Our target was an acyltransferase from the Terrabacteria group, or possibly one domain of that enzyme. Its binding site combined strand and loop residues with short stretches of helix, offering a mixture of aromatic, polar and charged side chains.

The target sequence: MRFLSSIRLIPVRLKAQYKKKQFLQNATCGQNLSVSSAAGCDSFDRQSIVIGDGCEIGAYLSAKCGARISIGNRTTIRSGLIGAAVSIVIGNDVIISNNVHIYDNNNHPTDPEQRLEMTQSGSFYGPLWAWGKSSRAPVVIEDNVWIGERSTILKGVTIGRGSIIGCDSVVTKSIPPYSVACGNPAKVVKCLK

The starting design, a 63-residue minibinder: MRTVEIEAKTLEELEEKLKKYPKQKRRIKKRLRFMHPGSKWRGNGVVIEIKEDGTFKLKLKLR

The predicted pose of the binder on its target:
């Protein structure tokens, strides 16, 4: 009886187990990791993406050559993209909502002539498309931060402990602890302490 | 089980070398859409690396 009930759920459980196994070929984690079907990652070493205990990951994580992504304990990332060319550190007890994007780099150069050279090179995989061709600076999301849906965190930003980023925000500068910030560009609108 | 190593300097060269491995070719092309120079990925018996200079380096595990 129980065995037949398990068979009816097997495709879902097998897909989830397979997804987690594939995810962990490119990342290292602690205990009790939950990975959604939308999640994925790539990295040069499995230790370049390190996730703590009790996390739920629904986003795509990419650590380019020499980069690191570190995620603490009991952190939830619903969906989105987290792309590191240097360093992205996410603390404990962080809530990152749906469709959040975090980048520690500009992806592409700000110089228009350099961009023209990129698009005219004839290859999207050529060296001019490497993230190493753009400005980069570490991102830090401290403990107990909540990032609202569809927000973007740009290079060099530290979001201080306990702070909230409102939905649909673009964070271009660091946010002090225990603050609420929103908008594009995000501004502090409230202090929680 | 054996491992085939493939190196190519362009996507066109890579596609030519992957003609012998049609199942892997299809899966590799799908994965490449998420990758950039400086990316590396492992899964489904394949290791894909795109070096920062644009060179593709792959390892295929065949049964």
């Amino acid at each position: 009886m129980r065995f037949l009930s398990s068979i009816r759920l097997i495709p879902v459980r097998l897909k989830a187990q397979y997804k987690k196994k594939q995810f962990l070929q490119n990342a290292t984690c602690g205990q009790n990791l939950s990975v959604s079907s939308a999640a994925g990652c790539d990295s040069f070493d499995r230790q370049s993406i390190v996730i703590g205990d009790g996390c739920e990951i629904g986003a795509y994580l990419s650590a380019k050559c020499g980069a690191r992504i570190s995620i603490g304990n009991r952190t939830t990332i619903r969906s989105g993209l987290i792309g590191a060319a240097v360093s992205i550190v996410i603390g404990n007890d962080v809530i990152i909502s749906n469709n959040v994007h975090i980048y520690d780099n500009n992806n592409h150069p700000t110089d228009p002539e350099q961009r023209l050279e990129m698009t005219q090179s004839g290859s999207f995989y050529g060296p001019l498309w490497a993230w190493g061709k753009s400005s980069r600076a570490p991102v830090v999301i401290e403990d107990n931060v909540w990032i609202g849906e569809r927000s973007t965190i740009l290079k060099g930003v530290t979001i201080g402990r306990g702070s909230i980023i409102g939905c649909d925000s673009v964070v271009t500068k660091s946010i002090p602890p225990y603050s609420v910030a929103c908008g594009n560009p995000a501004k502090v609108v409230k202090c929680l302490k | 089980m054996r491992t085939v190593e493939i190196e190519a300097k362009t996507l066109e060269e890579l596609e030519e070398k992957l003609k012998k491995y049609p199942k892997q070719k299809r899966r590799i092309k799908k994965r490449l859409r998420f990758m950039h120079p400086g990316s590396k990925w492992r899964g489904n018996g394949v290791v894909i690396e795109i070096k920062e200079d644009g060179t593709f380096k792959l390892k295929l595990k065949l049964r």

In this design, the binder's second strand ran along the target's Asp42, Ser43 and Phe44 and met its Lys64 and Cys65. The binder's second helix and the following loop faced the target's Tyr60 and Tyr125. However plausible they seem, the structures and binding effects here were all computed, and none was measured.

## Candidate 1: positions 33 and 42

With leucine in place of Arg33 and isoleucine in place of Arg42, the target was predicted to be engaged less well than by the starting design. The complex could not be modelled reliably, so the new contacts were unknown. Arg33 had only grazed the target's Tyr125, whereas Arg42 had rested against the target's Gln25 and hydrogen-bonded to its Asn26 and the backbone of its Ser43 and Phe44. An isoleucine side chain cannot form such bonds, making position 42 the likelier cause, though neither edit was tested alone.

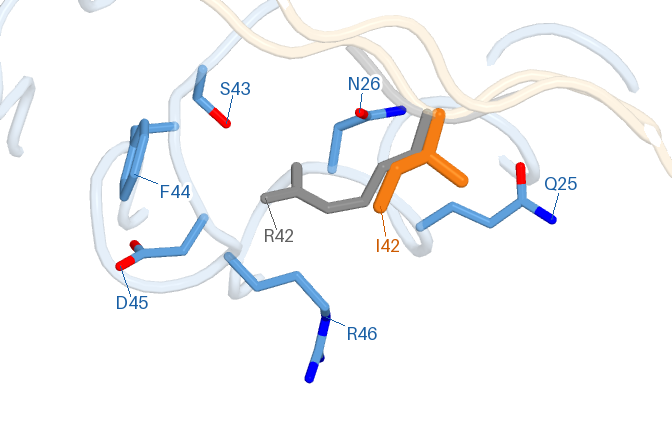
Isoleucine in place of Arg42 near the target's Gln25, Asn26, Ser43 and Phe44, with the old side chain gray, the new one orange and target residues blue. Here and below, any dashes link polar atoms that lie close in one sampled model; the text goes by what most predictions agree on, which may be fewer bonds.

## Candidate 2: positions 37 and 42

Introduced together, asparagine in place of Pro37 and glutamine in place of Arg42 severely impaired predicted binding. Again, no trustworthy arrangement emerged. Pro37 had nestled against the target's Tyr125, Trp129 and Ala130, a surface suited to a rigid, nonpolar ring. Glutamine can hydrogen-bond, but lacks arginine's reach and charge. Either loss could have mattered.

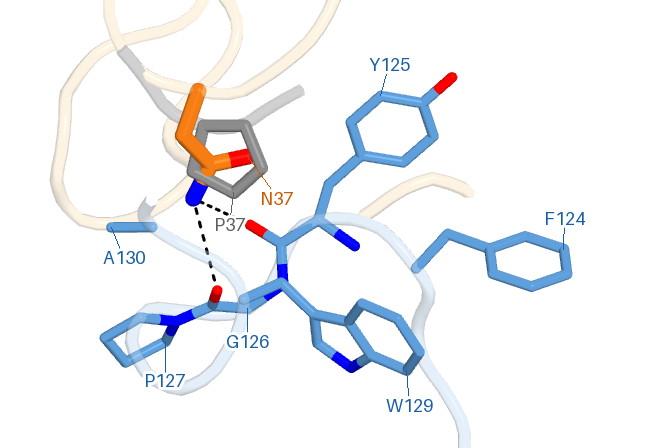
Asparagine in place of Pro37 beside the target's Tyr125, Trp129 and Ala130.

## Candidate 3: positions 33 and 34

Lysine in place of Arg33, with tyrosine in place of Phe34, was about neutral for predicted affinity. Before and after, position 33 only brushed the target's Tyr125, and position 34 its Asp42 and Tyr60. These conservative edits apparently had little to disturb, and the starting design stayed.

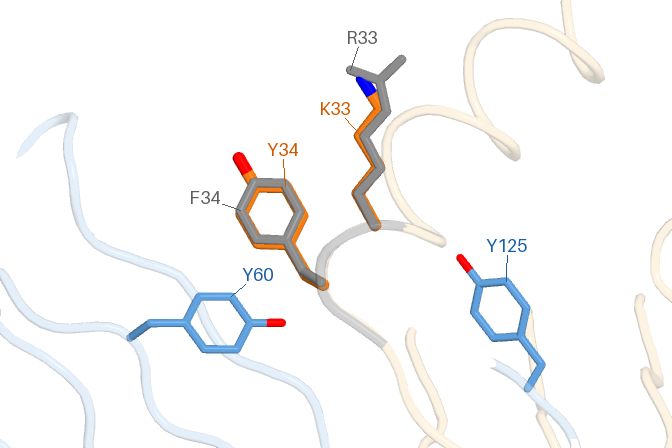
Tyrosine in place of Phe34 and lysine in place of Arg33, with the target's Tyr60 and Tyr125.

## Candidate 4: positions 34 and 36

With arginine in place of Phe34 and asparagine in place of His36, the modelled binder engaged the target better. Both old side chains had made only glancing contact. Arg34 now lay against the target's Tyr60, plausibly because a long, positive side chain suits an aromatic ring. Asn36 hydrogen-bonded to the target's Lys64 and leaned on its Trp131. The credit could not be divided, and both edits were carried forward in the new best design so far.

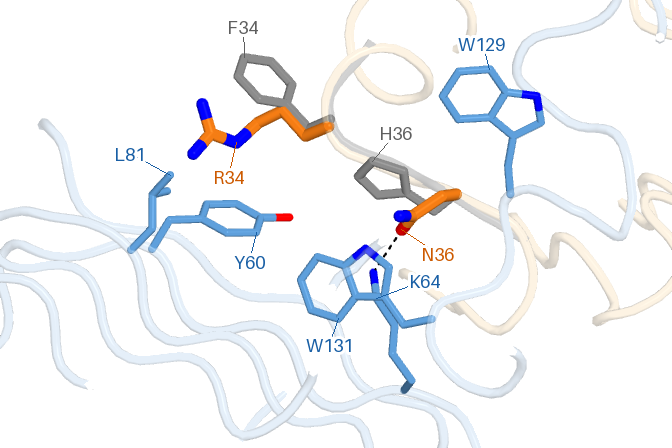
Asparagine in place of His36 and arginine in place of Phe34, near the target's Tyr60, Lys64 and Trp131.

## Candidate 5: position 11

Tyrosine in place of Leu11 had essentially no effect on predicted binding. From the binder's first helix, either side chain rested against the target's Tyr125, so the ring seemed to supply much the same nonpolar contact as leucine. The edit was not kept here.

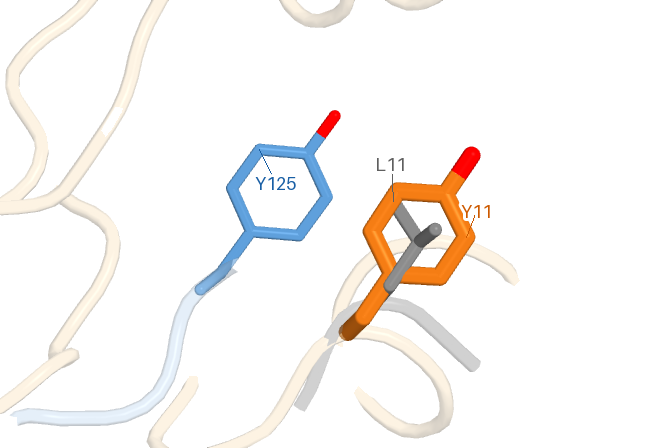
Tyrosine in place of Leu11 beside the target's Tyr125.

## Candidate 6: positions 38 and 41

Phenylalanine in place of Gly38, with tyrosine in place of Trp41, reduced predicted affinity relative to the best design so far. Phe38 kept the backbone hydrogen bond to the target's Cys65 and added contact with that residue and the target's Phe44. Tyr41 still touched the target's Asp42 and also reached its Gln22.

Elsewhere, the binder's Asn36 and Ser39 went from hydrogen-bonding to the target's Lys64 to simply touching it, and the binder's Glu49 left the target's Phe44. The strand may have settled differently, but the contacts gave no clear explanation. Both edits were dropped.

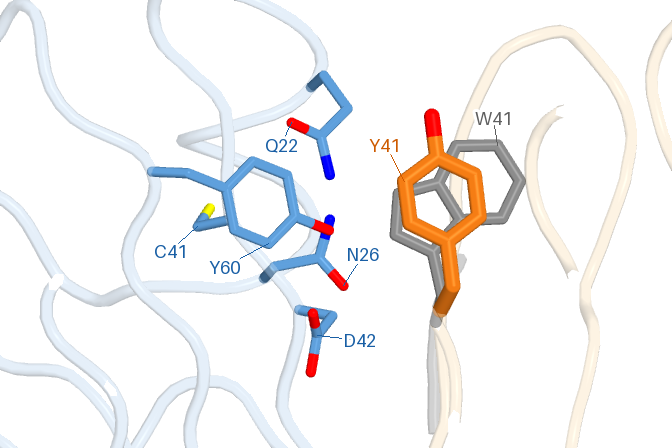
Tyrosine in place of Trp41 near the target's Gln22, Cys41 and Asp42.

## Candidate 7: positions 34 and 56

With tyrosine in place of Arg34 and isoleucine in place of Phe56, predicted engagement was poorer than for the best design so far. Tyr34 gave up the contact with the target's Tyr60 and merely skimmed its Asp42. Phe56, in the binder's fourth strand, had reached the target's Tyr125, while the smaller isoleucine found no lasting partner. Either lost contact could have contributed, and neither edit was kept.

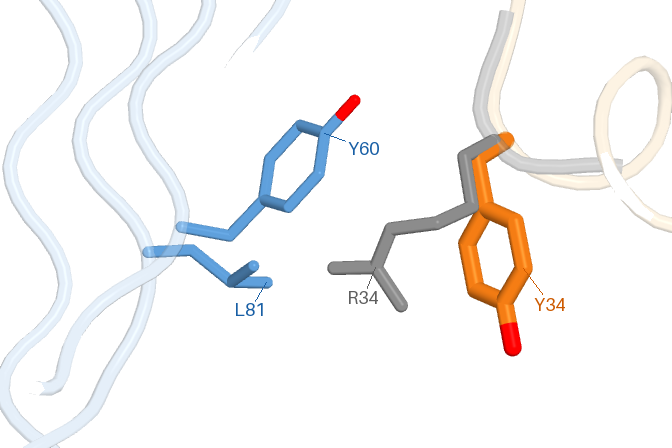
Tyrosine in place of Arg34, with the target's Tyr60 and Leu81.

## Candidate 8: positions 11 and 31

Introduced together, tyrosine in place of Leu11 and glutamine in place of Arg31 improved predicted binding. Tyr11 met the target's Tyr125 as leucine had, and Gln31, in the second helix, preserved arginine's hydrogen bond to the target's Tyr60.

Since Tyr11 alone had been neutral in the same background, the gain pointed to Gln31, by itself or in partnership with Tyr11. The unchanged contacts did not explain it, though a shorter, uncharged side chain might make that bond at less cost. This became the best design so far.

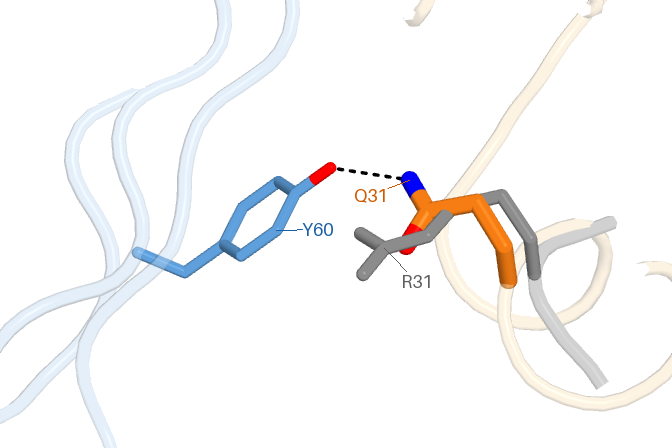
Glutamine in place of Arg31 beside the target's Tyr60.

## Candidate 9: position 39

Aspartate in place of Ser39 sharply reduced predicted affinity. Serine had hydrogen-bonded to the target's Lys64. Aspartate formed a salt bridge with that lysine, but also brought its negative charge close to the target's Asp42. Backbone hydrogen bonds were lost between the binder's Gly38 and the target's Cys65, and between the binder's Asn44 and the target's Gln22. Repulsion and a disturbed strand probably outweighed the salt bridge, and serine stayed.

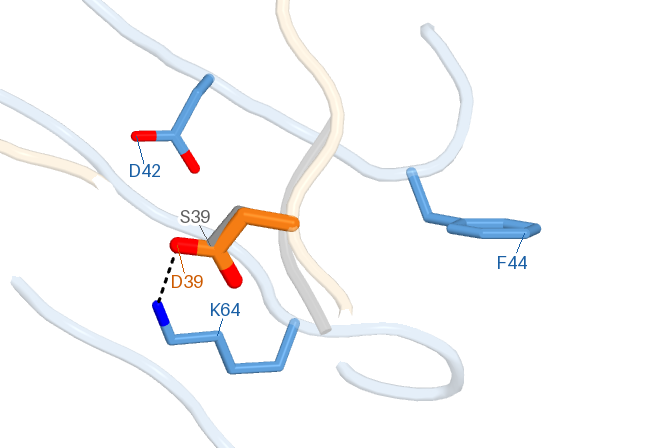
Aspartate in place of Ser39 among the target's Asp42, Phe44 and Lys64.

## Candidate 10: positions 37 and 39

With aspartate in place of both Pro37 and Ser39, the target was predicted to be engaged far less well than by the best design so far. No dependable complex was obtained. Asp39 had already been damaging alone, so this said little about position 37, although a charge would be expected to sit poorly against the target's Tyr125, Trp129 and Ala130.

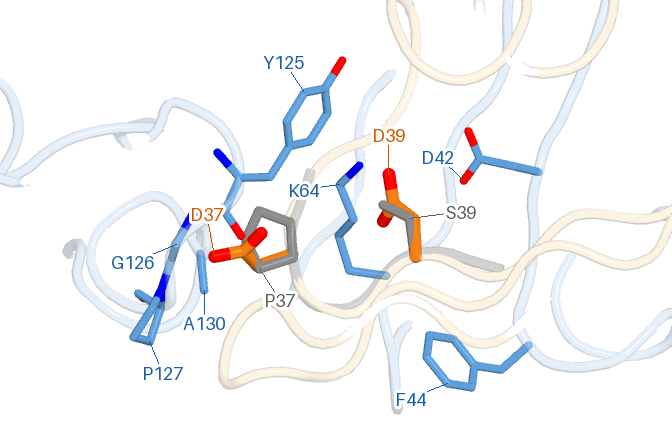
Aspartate in place of Pro37 and Ser39, laid onto the earlier design's pose near the target's Asp42, Lys64 and Tyr125.

## Candidate 11: positions 11 and 39

Introducing alanine in place of Tyr11 and tryptophan in place of Ser39 greatly impaired predicted binding, and left the binder's placement uncertain. Alanine was probably too short to reach the target's Tyr125, while tryptophan may have been too bulky for serine's spot beside the target's Lys64. Their effects could not be separated, and both were discarded.

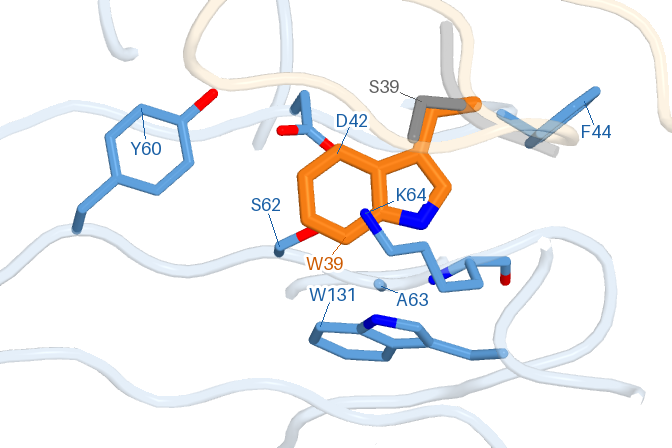
Tryptophan in place of Ser39, laid onto the earlier design's pose near the target's Asp42, Phe44, Tyr60 and Lys64.

## Candidate 12: positions 34 and 49

Lysine in place of Arg34, with valine in place of Glu49, left predicted affinity about level with the best design so far. Lysine lay against the target's Tyr60 as arginine had, consistent with a preference for a long, positive side chain. Valine, in the third strand, retained the contact with the target's Phe44, which apparently needed no charge. Neither edit was adopted.

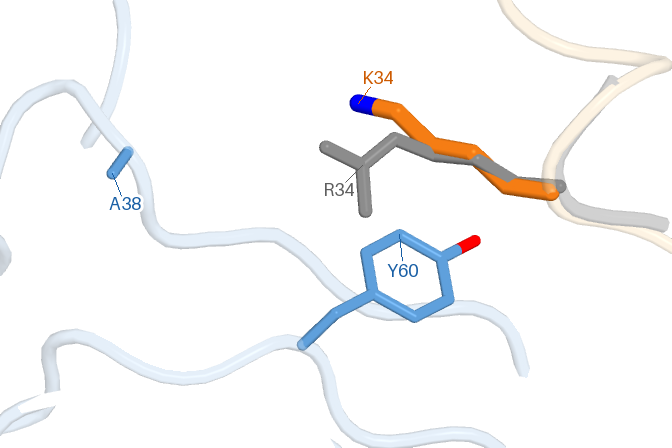
Lysine in place of Arg34, with the target's Ala38 and Tyr60.

## Candidate 13: position 53

With asparagine in place of Asp53, the target was predicted to be engaged about as well as before. This loop position hardly reached the target's Pro127 in either form, so its charge seemed unimportant. Aspartate stayed.

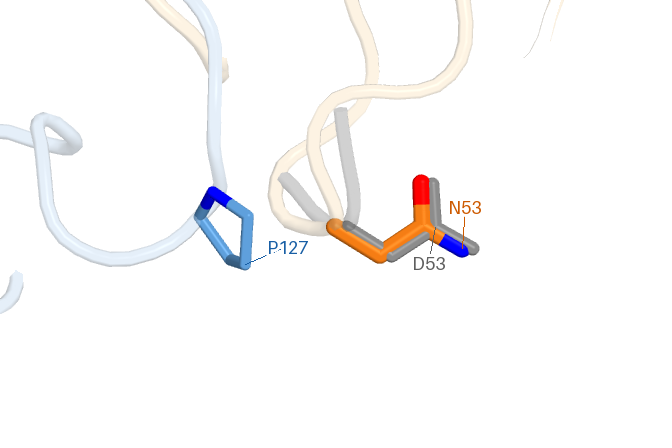
Asparagine in place of Asp53 near the target's Pro127.

## Candidate 14: positions 33 and 40

Methionine in place of Arg33 and phenylalanine in place of Lys40 together weakened predicted binding drastically. Met33 remained at the fringe of the target's Tyr125, and Phe40 kept lysine's backbone bond to the target's Ser43 and its contact with the target's Phe44. Hydrogen bonds disappeared between the binder's Asn36 and the target's Lys64, and between the binder's Asn44 and the target's Gln22, but these hardly explained so large a drop. The pair, which removed two positive charges, was not kept.

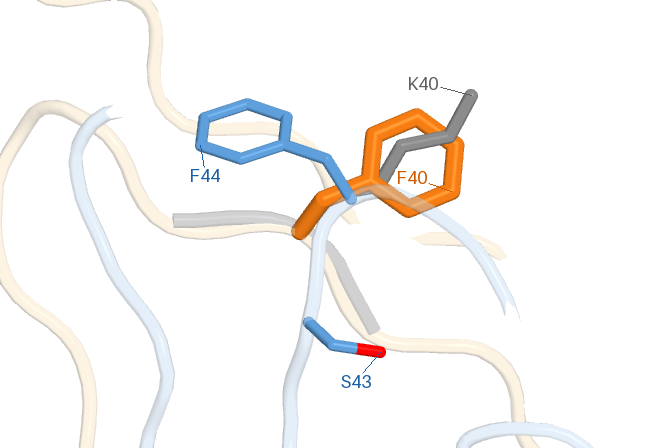
Phenylalanine in place of Lys40 beside the target's Ser43 and Phe44.

## Candidate 15: position 38

Glutamate in place of Gly38 enhanced predicted affinity over the best design so far. It kept the backbone bond to the target's Cys65 and added side-chain contact there. The binder's Arg34 gained a backbone hydrogen bond with the target's Lys64, and the binder's Pro37 reached the target's Pro127, although Asn36 and Ser39 of the binder lost their hydrogen bonds to that lysine.

Glutamate may have steadied the strand and helped the neighbouring loop settle. Phenylalanine had also touched the target's Cys65, in a pair that fared worse, so contact alone was no guarantee. Glu38 was carried forward.

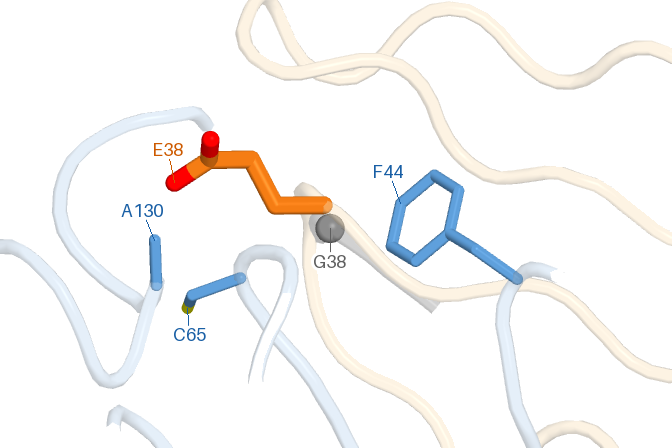
Glutamate in place of Gly38 near the target's Phe44, Cys65 and Ala130.

## The final design and its lessons

Candidate 15 was the overall best, carrying Tyr11, Gln31, Arg34, Asn36 and Glu38. Its interface was modelled with confidence, and it was predicted to bind far better than the starting design.

The final sequence: MRTVEIEAKTYEELEEKLKKYPKQKRRIKKQLRRMNPESKWRGNGVVIEIKEDGTFKLKLKLR

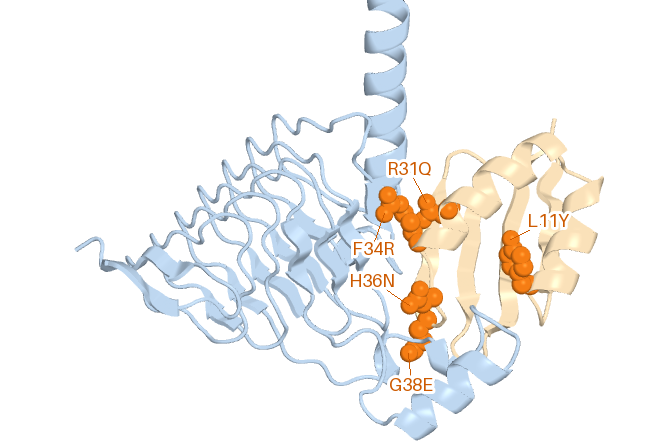
The whole final complex, with the target pale blue, the binder pale orange and side chains that differ from the start as orange spheres.

The predictions favored a binder strand held by backbone bonds from position 38 to the target's Cys65 and from position 40 to its Ser43. Along that strand, the best design had glutamate at 38, a small, uncharged serine at 39, lysine at 40, tryptophan at 41 and a hydrogen-bonding arginine at 42.

Around the target's Tyr125, they favored nonpolar surface from the binder's Pro37, Leu32, Ile50 and Phe56, with leucine or tyrosine at 11. The target's Tyr60 was best served by glutamine at binder position 31 and arginine or lysine at 34, with asparagine at 36 beside the target's Lys64.

The clearest thing to avoid was aspartate at binder position 39, where a salt bridge came with a like charge next door. Replacing the binder's Pro37, Lys40, Trp41, Arg42 or Phe56, or putting a bulky ring at 39, also accompanied weaker predicted binding, though only in paired edits, which left each one's share uncertain.